Target, a DUF882 domain-containing protein: MQLSPHFSLAEMTASDTAHRIGDANQPGPVEIAALKTLCERVLEPIRAHFGQPVHVNSGYRSPGTNAAVGSADTSQHRRGEAADIEIAGVSNAVLARWIRDHLVFDQLILEAHHAGDPNSGWVHVSFRQGRARKSVLTMTLGSHGARYAAGINP

Starting antibody Fv, numbered sequentially along each chain: VH: QVHLVQSGAEVKEPGSSVTVSCKASGGSFVIDAFSWVRQAPGQGLEWMGGIIPFEDAITSAQRFQGRVTFTADESTTTVYMDLSSLRSDDTAVYYCARREQKYVDYKRIYTGPFFDSWGQGTLVTVSS VL: EIVMTQSPATLSLSSGERATLSCRASRSILILLAWYQQKPGQAPRLLIYDASNLETGFSARFAGSGSGTEFTLTISSLQSEDSAIYYCQQGYSSDSLTFGQGTKVEIK

Predicted complex (target, then binder):
Amino acid sequence: MQLSPHFSLAEMTASDTAHRIGDANQPGPVEIAALKTLCERVLEPIRAHFGQPVHVNSGYRSPGTNAAVGSADTSQHRRGEAADIEIAGVSNAVLARWIRDHLVFDQLILEAHHAGDPNSGWVHVSFRQGRARKSVLTMTLGSHGARYAAGINP
Amino acid sequence: QVHLVQSGAEVKEPGSSVTVSCKASGGSFVIDAFSWVRQAPGQGLEWMGGIIPFEDAITSAQRFQGRVTFTADESTTTVYMDLSSLRSDDTAVYYCARREQKYVDYKRIYTGPFFDSWGQGTLVTVSS
Amino acid sequence: EIVMTQSPATLSLSSGERATLSCRASRSILILLAWYQQKPGQAPRLLIYDASNLETGFSARFAGSGSGTEFTLTISSLQSEDSAIYYCQQGYSSDSLTFGQGTKVEIK
């Protein structure tokens, strides 16, 4: 099932965690509608700008898959509102800064970032109809544990 | 090597409140999930709820909603449980418990809602 | 709420015997089950996660199996240090985690 010209339901629900735990990871109609909106409003513009396929590390998470990754039930992945993404040949920092500067979104996180490696981690982006907080965070992993900060370094 | 160190035993009157602290060391803290589990004398384990500081995610078990509050202080890497309107059947050992988020090649590989570290427990006695 | 039911309540065996502990979930929890060991006066210790993965620091005598609603913890050759209460815990409903009532394992 295509959600948008370049994004399928299959890739937005694909999960190594879901496979490991035996979870079908199937969204309902409400979550499918949210995924369509996320693909149309966020992922397609990203793909158009960078001219390359967007790799979706994680999209929709069913209750079991979300529990298995240790996220709260309130995660926007549970609702089909979020995706963790990367683009081959584009650093995650560059990807995140472009989203920050050009798109309407609810939350954007440069996640699991390691200082000195712009390709570390991934980019978490969410969209919710009727709410655009434009929250921007960096979560950095270092020798002294994880920390987060507002914004994304230039 | 994660260590969870809890505050000391408390003796409380019915109708009062108690705060139990749990200081974490050796983990990432803000991305970890912290839960509170209690055990009445001679009884099994009862999950009360918990907090994920980074996600600002707080969950309380339904039977404790309205009486329990969970908070976290990132600067001291400490989580807190507040239980109000204490009754004699709230007499128990209260454990904090944690699951560290683990990363390989900057990817999350496994976390599950299972507790790989436990505090030493805090006895709260509610006098009758 | 997912109810976790353990059996038997108490398992009394001789040293060297095979212990088999059962845990049943009231609905499918996939493989999202943990086992904990608790000795008197101590906090619980994570023993098995995701139904079958042995936690570091435990003997290979411990093995977990099962999926869906039926799970088993096996101790292949019971040793005196294995006397404890064992709890199963489902992790499927992350906003309503629940434990089984426990199985006490003791040496005759």
């Amino acid at each position: 099932m295509q959600l948008s010209p370049h994004f399928s339901l299959a890739e937005m629900t694909a999960s190594d965690t879901a496979h490991r735990i035996g979870d079908a990871n199937q969204p309902g109609p409400v979550e499918i509608a949210a995924l369509k909106t996320l693909c149309e409003r966020v992922l397609e513009p990203i793909r158009a700008h960078f001219g390359q396929p967007v790799h979706v590390n994680s999209g929709y998470r069913s209750p079991g898959t979300n529990a298995a990754v240790g996220s709260a039930d309130t995660s926007q992945h549970r609702r089909g509102e979020a995706a963790d993404i990367e683009i081959a040949g584009v650093s995650n920092a560059v990807l995140a800064r472009w989203i920050r500067d050009h798109l309407v979104f609810d939350q954007l996180i440069l996640e699991a970032h390691h200082a000195g490696d712009p390709n570390s981690g991934w980019v978490h982006v969410s969209f919710r109809q009727g709410r655009a907080r434009k929250s921007v965070l960096t979560m950095t992993l270092g020798s002294h544990g994880a920390r987060y900060a507002a914004g994304i370094n230039p | 090597q994660v260590h969870l160190v809890q505050s000391g035993a408390e003796v409380k009157e019915p109708g009062s409140s108690v705060t139990v602290s749990c200081k974490a060391s050796g983990g990432s803290f803000v991305i970890d999930a912290f839960s509170w589990v209690r055990q009445a004398p001679g009884q099994g384990l009862e999950w009360m709820g918990g907090i994920i500081p980074f996600e600002d995610a707080i969950t309380s078990a339904q039977r404790f909603q309205g009486r329990v509050t969970f908070t976290a202080d990132e600067s001291t890497t400490t989580v807190y449980m507040d239980l109000s309107s204490l009754r004699s059947d709230d007499t128990a050992v209260y454990y904090c418990a944690r699951r560290e988020q683990k990363y390989v090649d900057y990817k999350r590989i496994y976390t599950g809602p299972f507790f790989d570290s436990w505090g030493q427990g805090t006895l709260v006695t509610v006098s009758s | 709420e997912i109810v976790m039911t353990q059996s038997p309540a108490t398992l009394s065996l001789s040293s060297g015997e095979r212990a088999t502990l059962s845990c049943r979930a009231s609905r499918s929890i996939l493989i999202l089950l943990a086992w904990y060991q608790q000795k008197p006066g101590q906090a619980p210790r994570l023993l098995i996660y995701d139904a079958s993965n042995l936690e570091t620091g435990f003997s290979a005598r411990f093995a977990g199996s099962g999926s869906g609603t039926e799970f088993t913890l096996t101790i292949s050759s019971l040793q005196s240090e294995d006397s404890a209460i064992y709890y199963c815990q489902q992790g499927y409903s992350s906003d309503s985690l629940t434990f089984g009532q426990g199985t006490k394992v003791e040496i005759k």

The site ran from a largely hydrophobic patch around target Met139, Leu141 and Tyr148, facing the heavy chain, to helices around target Ile21 and Ala68, facing mainly the light chain. All structures and binding effects came from computation rather than measurement.

Trial 1 combined heavy-chain I31S and Q101E. Ile31 had packed against target Met139 and Ala146, while Gln101 grazed target Val69 and Gly70. Were the binder to take on both, the predicted result would be a large loss of binding. No reliable pose emerged. Lost hydrophobic contact or the added charge could have been responsible.

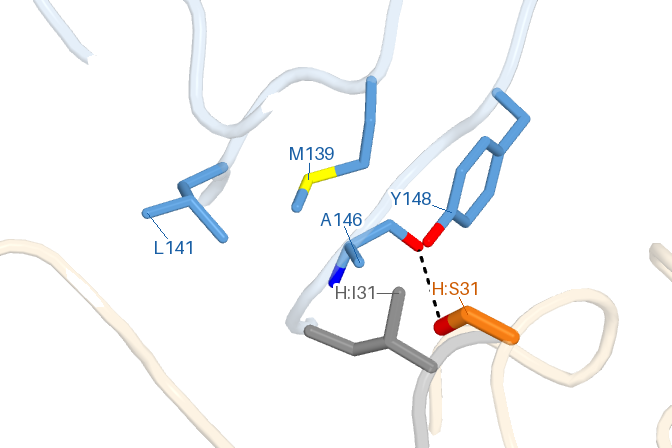
Heavy-chain I31S near target Met139, Ala146 and Tyr148, with the old side chain gray, the new orange and target residues blue. In every panel, a dashed line is a polar contact in that particular model; the text goes by what most predictions agree on, which may be fewer bonds.

Trial 2 paired heavy-chain F54N with light-chain D50L. Phe54 had rested on target Ile109, Met139 and Tyr148, and Asp50 had formed a salt bridge with target Arg20. Predicted affinity class for the pair: severely compromised. The complex could not be placed confidently. Asparagine probably suited the hydrophobic patch poorly, and leucine could not pair with arginine's charge.

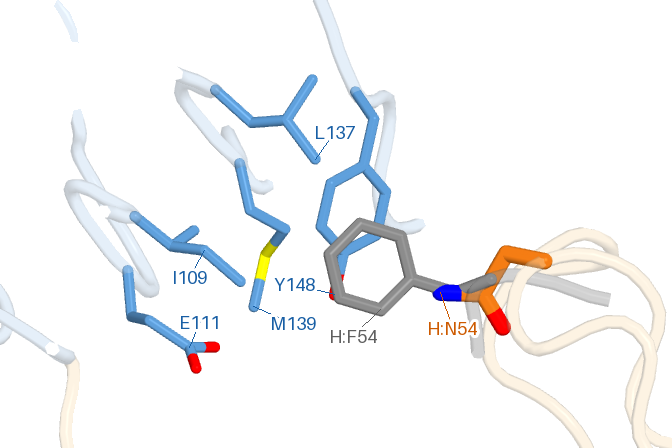
Heavy-chain F54N near target Ile109, Met139 and Tyr148.

Trial 3 made heavy-chain I31M and Y106F. Ile31 had touched target Met139 and Ala146, and Tyr106 target His114 and Ser120. The short version: likely worse binding, as modelled. Met31 kept only Ala146, and Phe106 moved to target Asn57. Heavy-chain Phe54 and Tyr103 lost target Ile109 and Leu141, respectively. Isoleucine's branched shape or tyrosine's hydroxyl may have helped seat these loops.

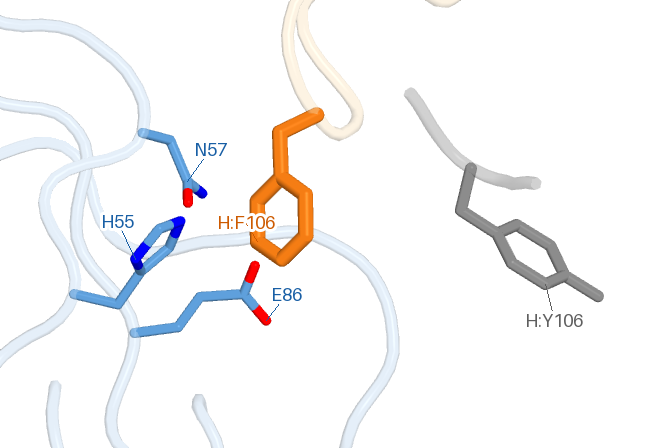
Heavy-chain Y106F near target His55, Asn57 and Glu86, with the old binder laid onto the new pose.

Trial 4 introduced heavy-chain Y103H and R108G. Tyr103 had packed against target Ala112, Trp122 and Leu141, and Arg108 had paired with target Glu111. Here was the takeaway: predicted binding deteriorated. The pose shifted, His103 held no steady contact, and Gly108 only brushed target Trp122. A smaller, more polar ring and a missing salt bridge were both plausible causes.

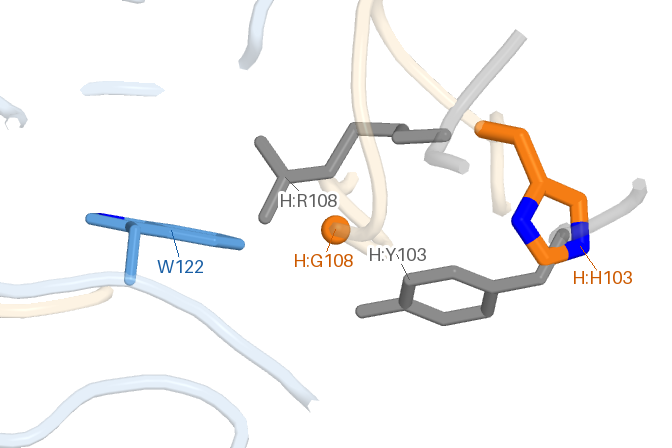
Heavy-chain Y103H and R108G near target Trp122, with the old binder laid onto the new pose.

Trial 5 tested heavy-chain R108W and Y110I. Arg108 had formed the salt bridge to target Glu111, while Tyr110 skimmed target Ala68. With these replacements, the binder was predicted to grip the target far worse than the parent. No dependable pose was found. Exchanging a charge for a bulky ring, or a ring for a branched side chain, may have unsettled CDR-H3.

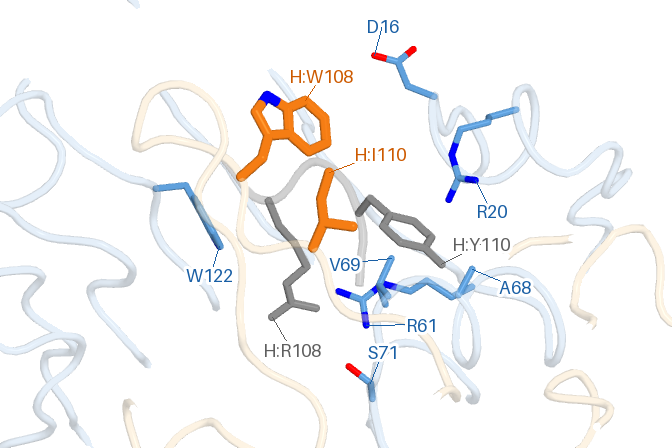
Heavy-chain R108W and Y110I near target Arg20, Arg61, Ala68 and Trp122.

Trial 6 combined heavy-chain Y103A, K107R and P113I. Tyr103 had lain against target Ala112, Trp122 and Leu141, Lys107 had paired with target Glu86, and Pro113 had touched target Ala67. Were the binder to adopt these, the expected result would be a steep loss of binding. Its position became uncertain. Arginine preserved the charge, so losing the ring or proline's backbone constraint seemed likelier explanations.

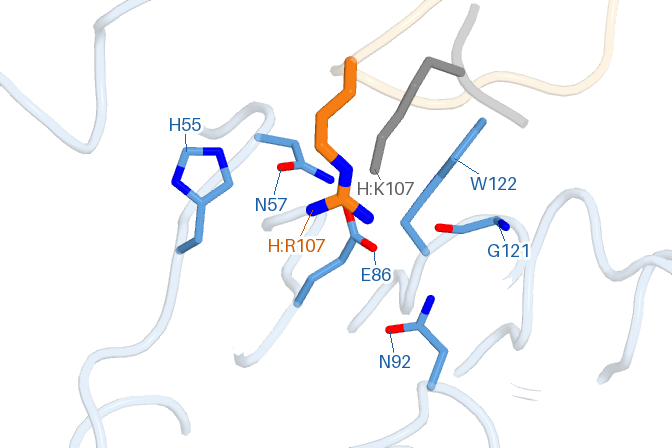
Heavy-chain K107R near target Asn57, Glu86 and Trp122, with the variant laid onto the earlier design's pose.

Trial 7 paired heavy-chain D116H with light-chain S94F. Asp116 had made no steady target contact, and Ser94 had touched target Ala67. Predicted affinity class: improved. Phe94 packed against target Ser71, while His116 stayed out of contact. The ring may have covered more of the target's loop, though an indirect effect of His116 remained possible. This design became the parent.

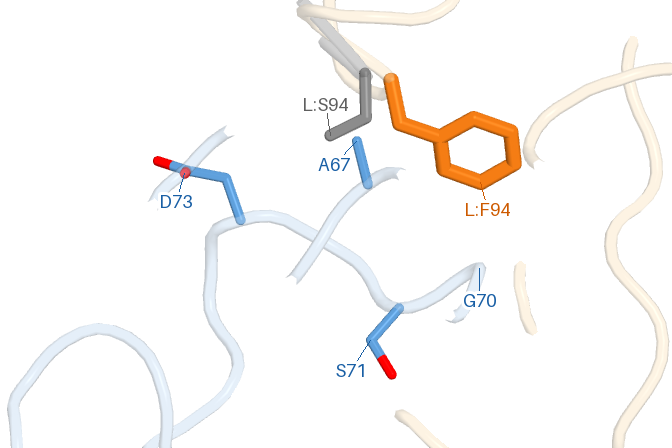
Light-chain S94F near target Ala67, Gly70, Ser71 and Asp73.

Trial 8 made heavy-chain S28A and light-chain I31V. Ser28 had packed against target Gly145 and Ala146, hydrogen-bonding to the latter's backbone, and Ile31 had touched target Ile21. The short version: likely much worse binding, by prediction. Both new residues kept their packing partners, but the hydrogen bond disappeared. That loss, or valine's thinner coverage of Ile21, may have mattered.

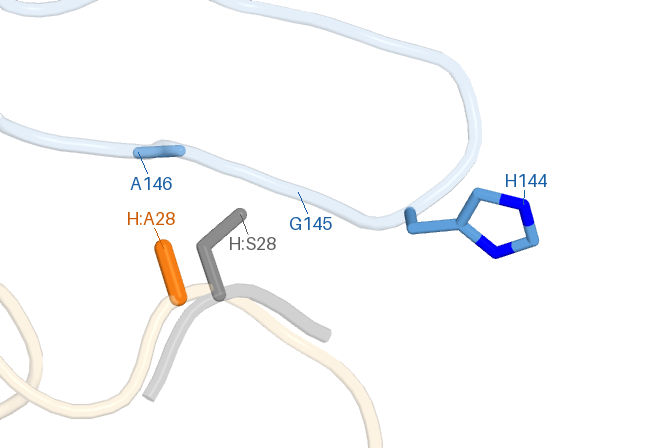
Heavy-chain S28A near target His144, Gly145 and Ala146.

Trial 9 introduced heavy-chain F54L and light-chain F94Y. Phe54 had contacted target Ile109, Met139 and Tyr148, and Phe94 target Ser71. The takeaway: computed binding deteriorated sharply. Leu54 retained only Tyr148, Tyr94 moved to target Ala72, and heavy-chain Arg108 lost its salt bridge with target Glu111. Leucine may have been too small to span the patch, although the hydroxyl on Tyr94 could also have contributed.

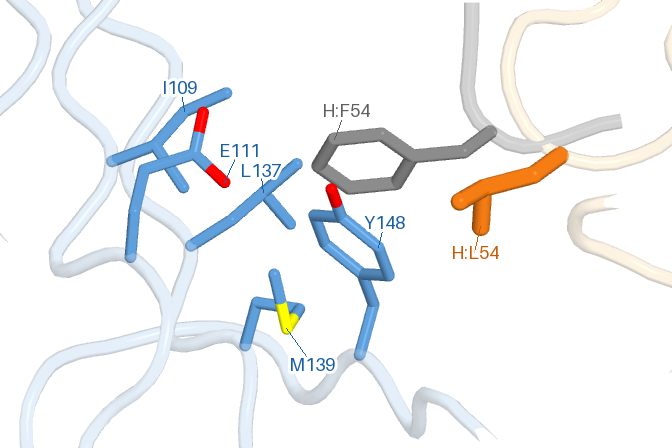
Heavy-chain F54L near target Ile109, Leu137, Met139 and Tyr148.

Trial 10 combined heavy-chain Y103F and K107R with light-chain N53T. Tyr103 had packed against target Ala112, Trp122 and Leu141, while neither Lys107 nor Asn53 held a steady contact in this parent. With these replacements, the binder was expected to grip the target better. Phe103 settled against target Trp122, Met139 and Leu141, Arg107 remained unengaged, and Thr53 grazed target Arg20. Heavy-chain Phe54 traded target Met139 for Leu137. A large ring without a hydroxyl plausibly suited these hydrophobic neighbours, though no replacement was tested alone. All three were carried forward.

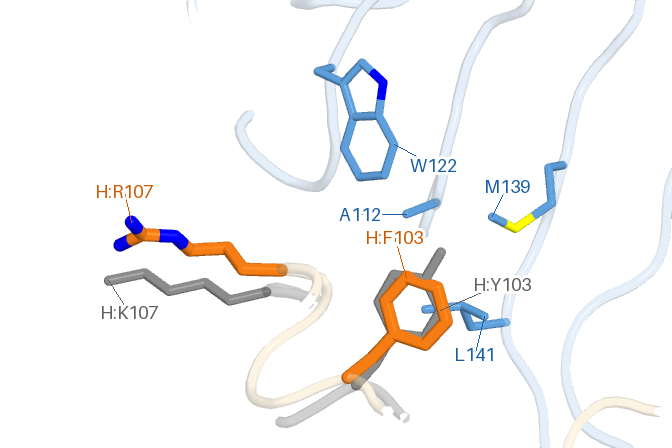
Heavy-chain Y103F and K107R with target Ala112, Trp122, Met139 and Leu141.

Trial 11 tested heavy-chain E55D and light-chain I31L. Glu55 had hydrogen-bonded to the backbone of target Ala72, and Ile31 had touched target Ile21. Were the binder to take these on, the modelled result would be a major loss of binding. Leu31 still met Ile21, but Asp55 had no steady contact, and heavy-chain Phe103 lost target Trp122. Aspartate was perhaps too short to reach the backbone, and leucine's different branching may also have cost something.

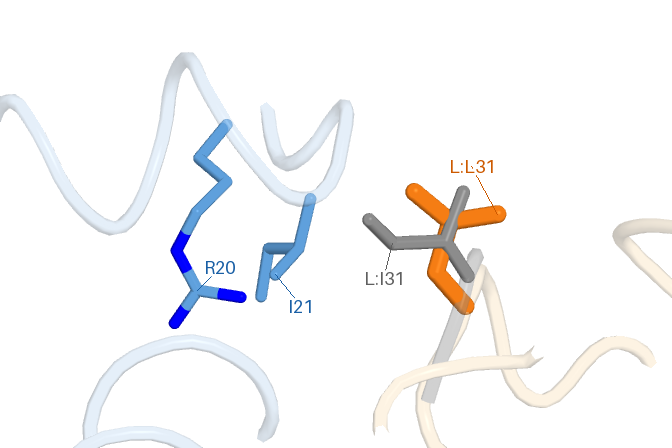
Light-chain I31L near target Arg20 and Ile21.

Trial 12 joined heavy-chain F54P and Y106F with light-chain L32F. Phe54 had rested on target Ile109, Leu137 and Tyr148. Tyr106 had hydrogen-bonded to target His114 and packed against it, Ser120 and Leu141, while Leu32 touched target Ile21 and Gly64. Predicted affinity class: badly compromised. No trustworthy pose resulted. Losing the ring at 54, losing the hydroxyl at 106 or crowding at 32 could each have explained it.

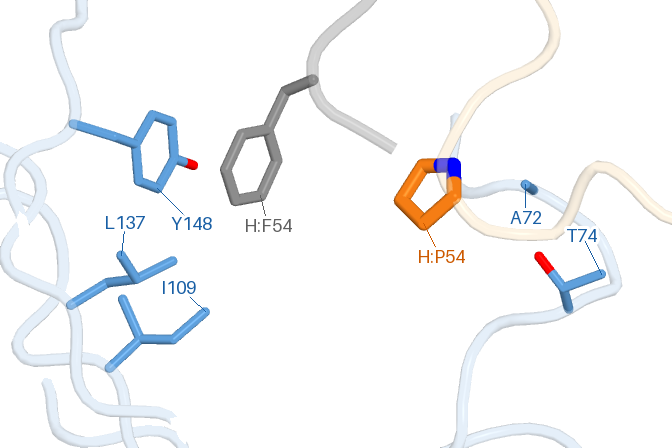
Heavy-chain F54P near target Ile109, Leu137 and Tyr148, with the variant laid onto the earlier design's pose.

Trial 13 made heavy-chain I109V and F114Y. Neither old residue had steadily touched the target. The short version: likely better binding, as computed. The new residues also stayed out of contact, but heavy-chain Gln101 gained a hydrogen bond to the backbone of target Gly70, and heavy-chain Tyr106 reached target Ala112. Direct contacts did not explain the gain, which may have come from reshaping CDR-H3. Both replacements entered the parent.

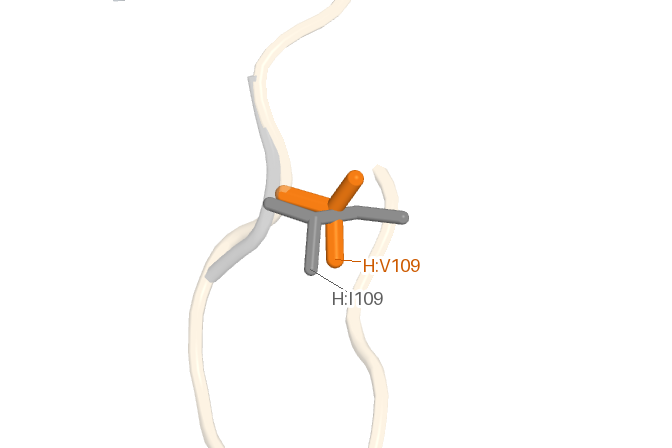
Heavy-chain I109V, with no target residue close enough to draw.

Trial 14 introduced heavy-chain Y106L and P113L. Tyr106 had packed against target Ala112, His114, Ser120 and Leu141, with a hydrogen bond to His114, and Pro113 had lain on target Ala67 and Ala68. The takeaway: predicted binding fell steeply. Leu106 kept only packing with His114 and Leu141, Leu113 merely brushed Ala67, and heavy-chain Gln101 lost its bonds to the backbone of target Val69 and Gly70. Leucine lacked tyrosine's reach and hydroxyl, and removing proline may have loosened the loop.

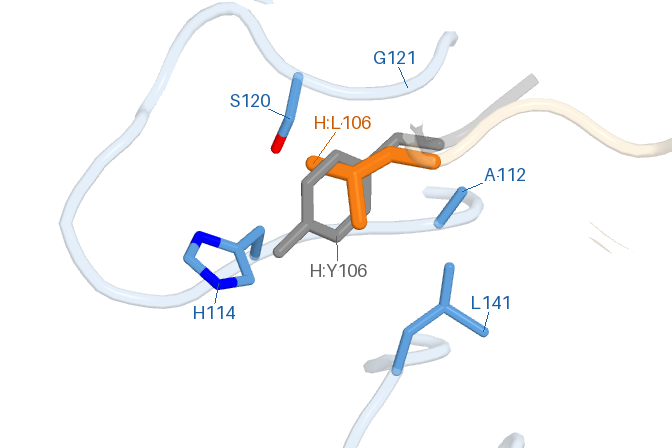
Heavy-chain Y106L near target Ala112, His114, Ser120 and Leu141.

Trial 15 paired light-chain L30K and Y92D. Leu30 had touched target Ile21 and Asp23, and Tyr92 had covered target Gly64. With both, the binder was predicted to grip the target far worse. The pose could not be established. Burying charges against Ile21 and Gly64 was probably costly, even with Asp23 near the lysine.

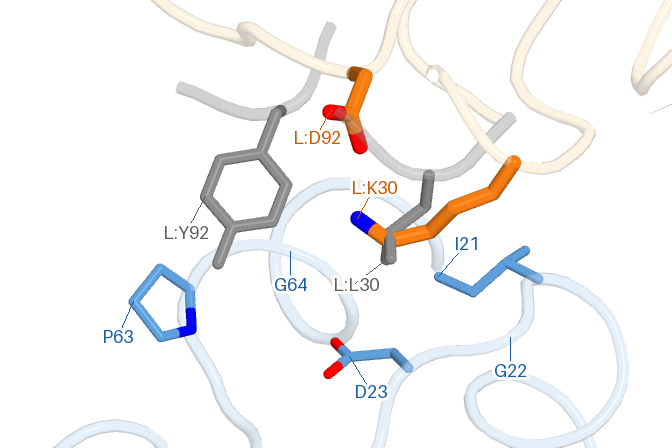
Light-chain L30K and Y92D near target Ile21, Asp23 and Gly64.

The best design came from trial 13 and was predicted to bind far better than the start, with a confidently modelled interface. It carried heavy-chain Y103F, K107R, I109V, F114Y and D116H, plus light-chain N53T and S94F.

Final sequence: VH: QVHLVQSGAEVKEPGSSVTVSCKASGGSFVIDAFSWVRQAPGQGLEWMGGIIPFEDAITSAQRFQGRVTFTADESTTTVYMDLSSLRSDDTAVYYCARREQKFVDYRRVYTGPYFHSWGQGTLVTVSS VL: EIVMTQSPATLSLSSGERATLSCRASRSILILLAWYQQKPGQAPRLLIYDASTLETGFSARFAGSGSGTEFTLTISSLQSEDSAIYYCQQGYSFDSLTFGQGTKVEIK

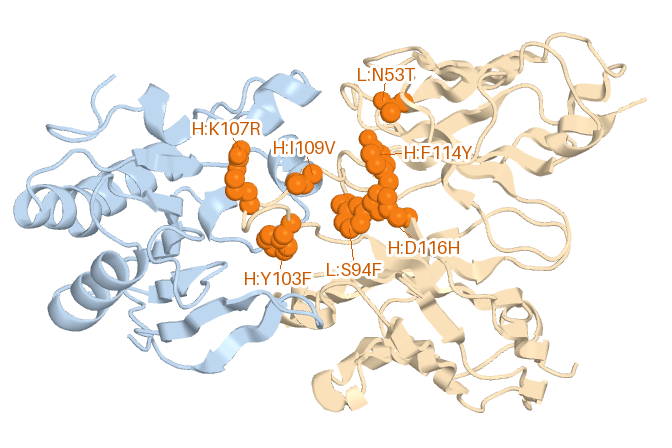
The final complex, target pale blue and binder pale orange, with side chains that differ from the start as orange spheres.

Because replacements always came in groups, preferences at single positions remained inferences. The predictions favored large nonpolar rings at heavy-chain 54 and 103, covering target Ile109, Trp122, Leu137, Met139, Leu141 and Tyr148, with heavy-chain Ile31 alongside. They favored hydroxyls where the target offered a partner: heavy-chain Tyr106 at target His114, and heavy-chain Ser28 at the backbone of target Ala146. Heavy-chain Gln101, Tyr110 and Pro113 together held the surface around target Ala67 to Gly70. Light-chain Leu30, Ile31 and Leu32 supplied aliphatic cover for target Ile21, while light-chain Tyr92 and Phe94 set rings against target Gly64 and Ala67.

The predictions disfavored designs that shrank those rings, put charges on the light chain's packing positions, shortened heavy-chain Glu55, or replaced heavy-chain Arg108 or Pro113.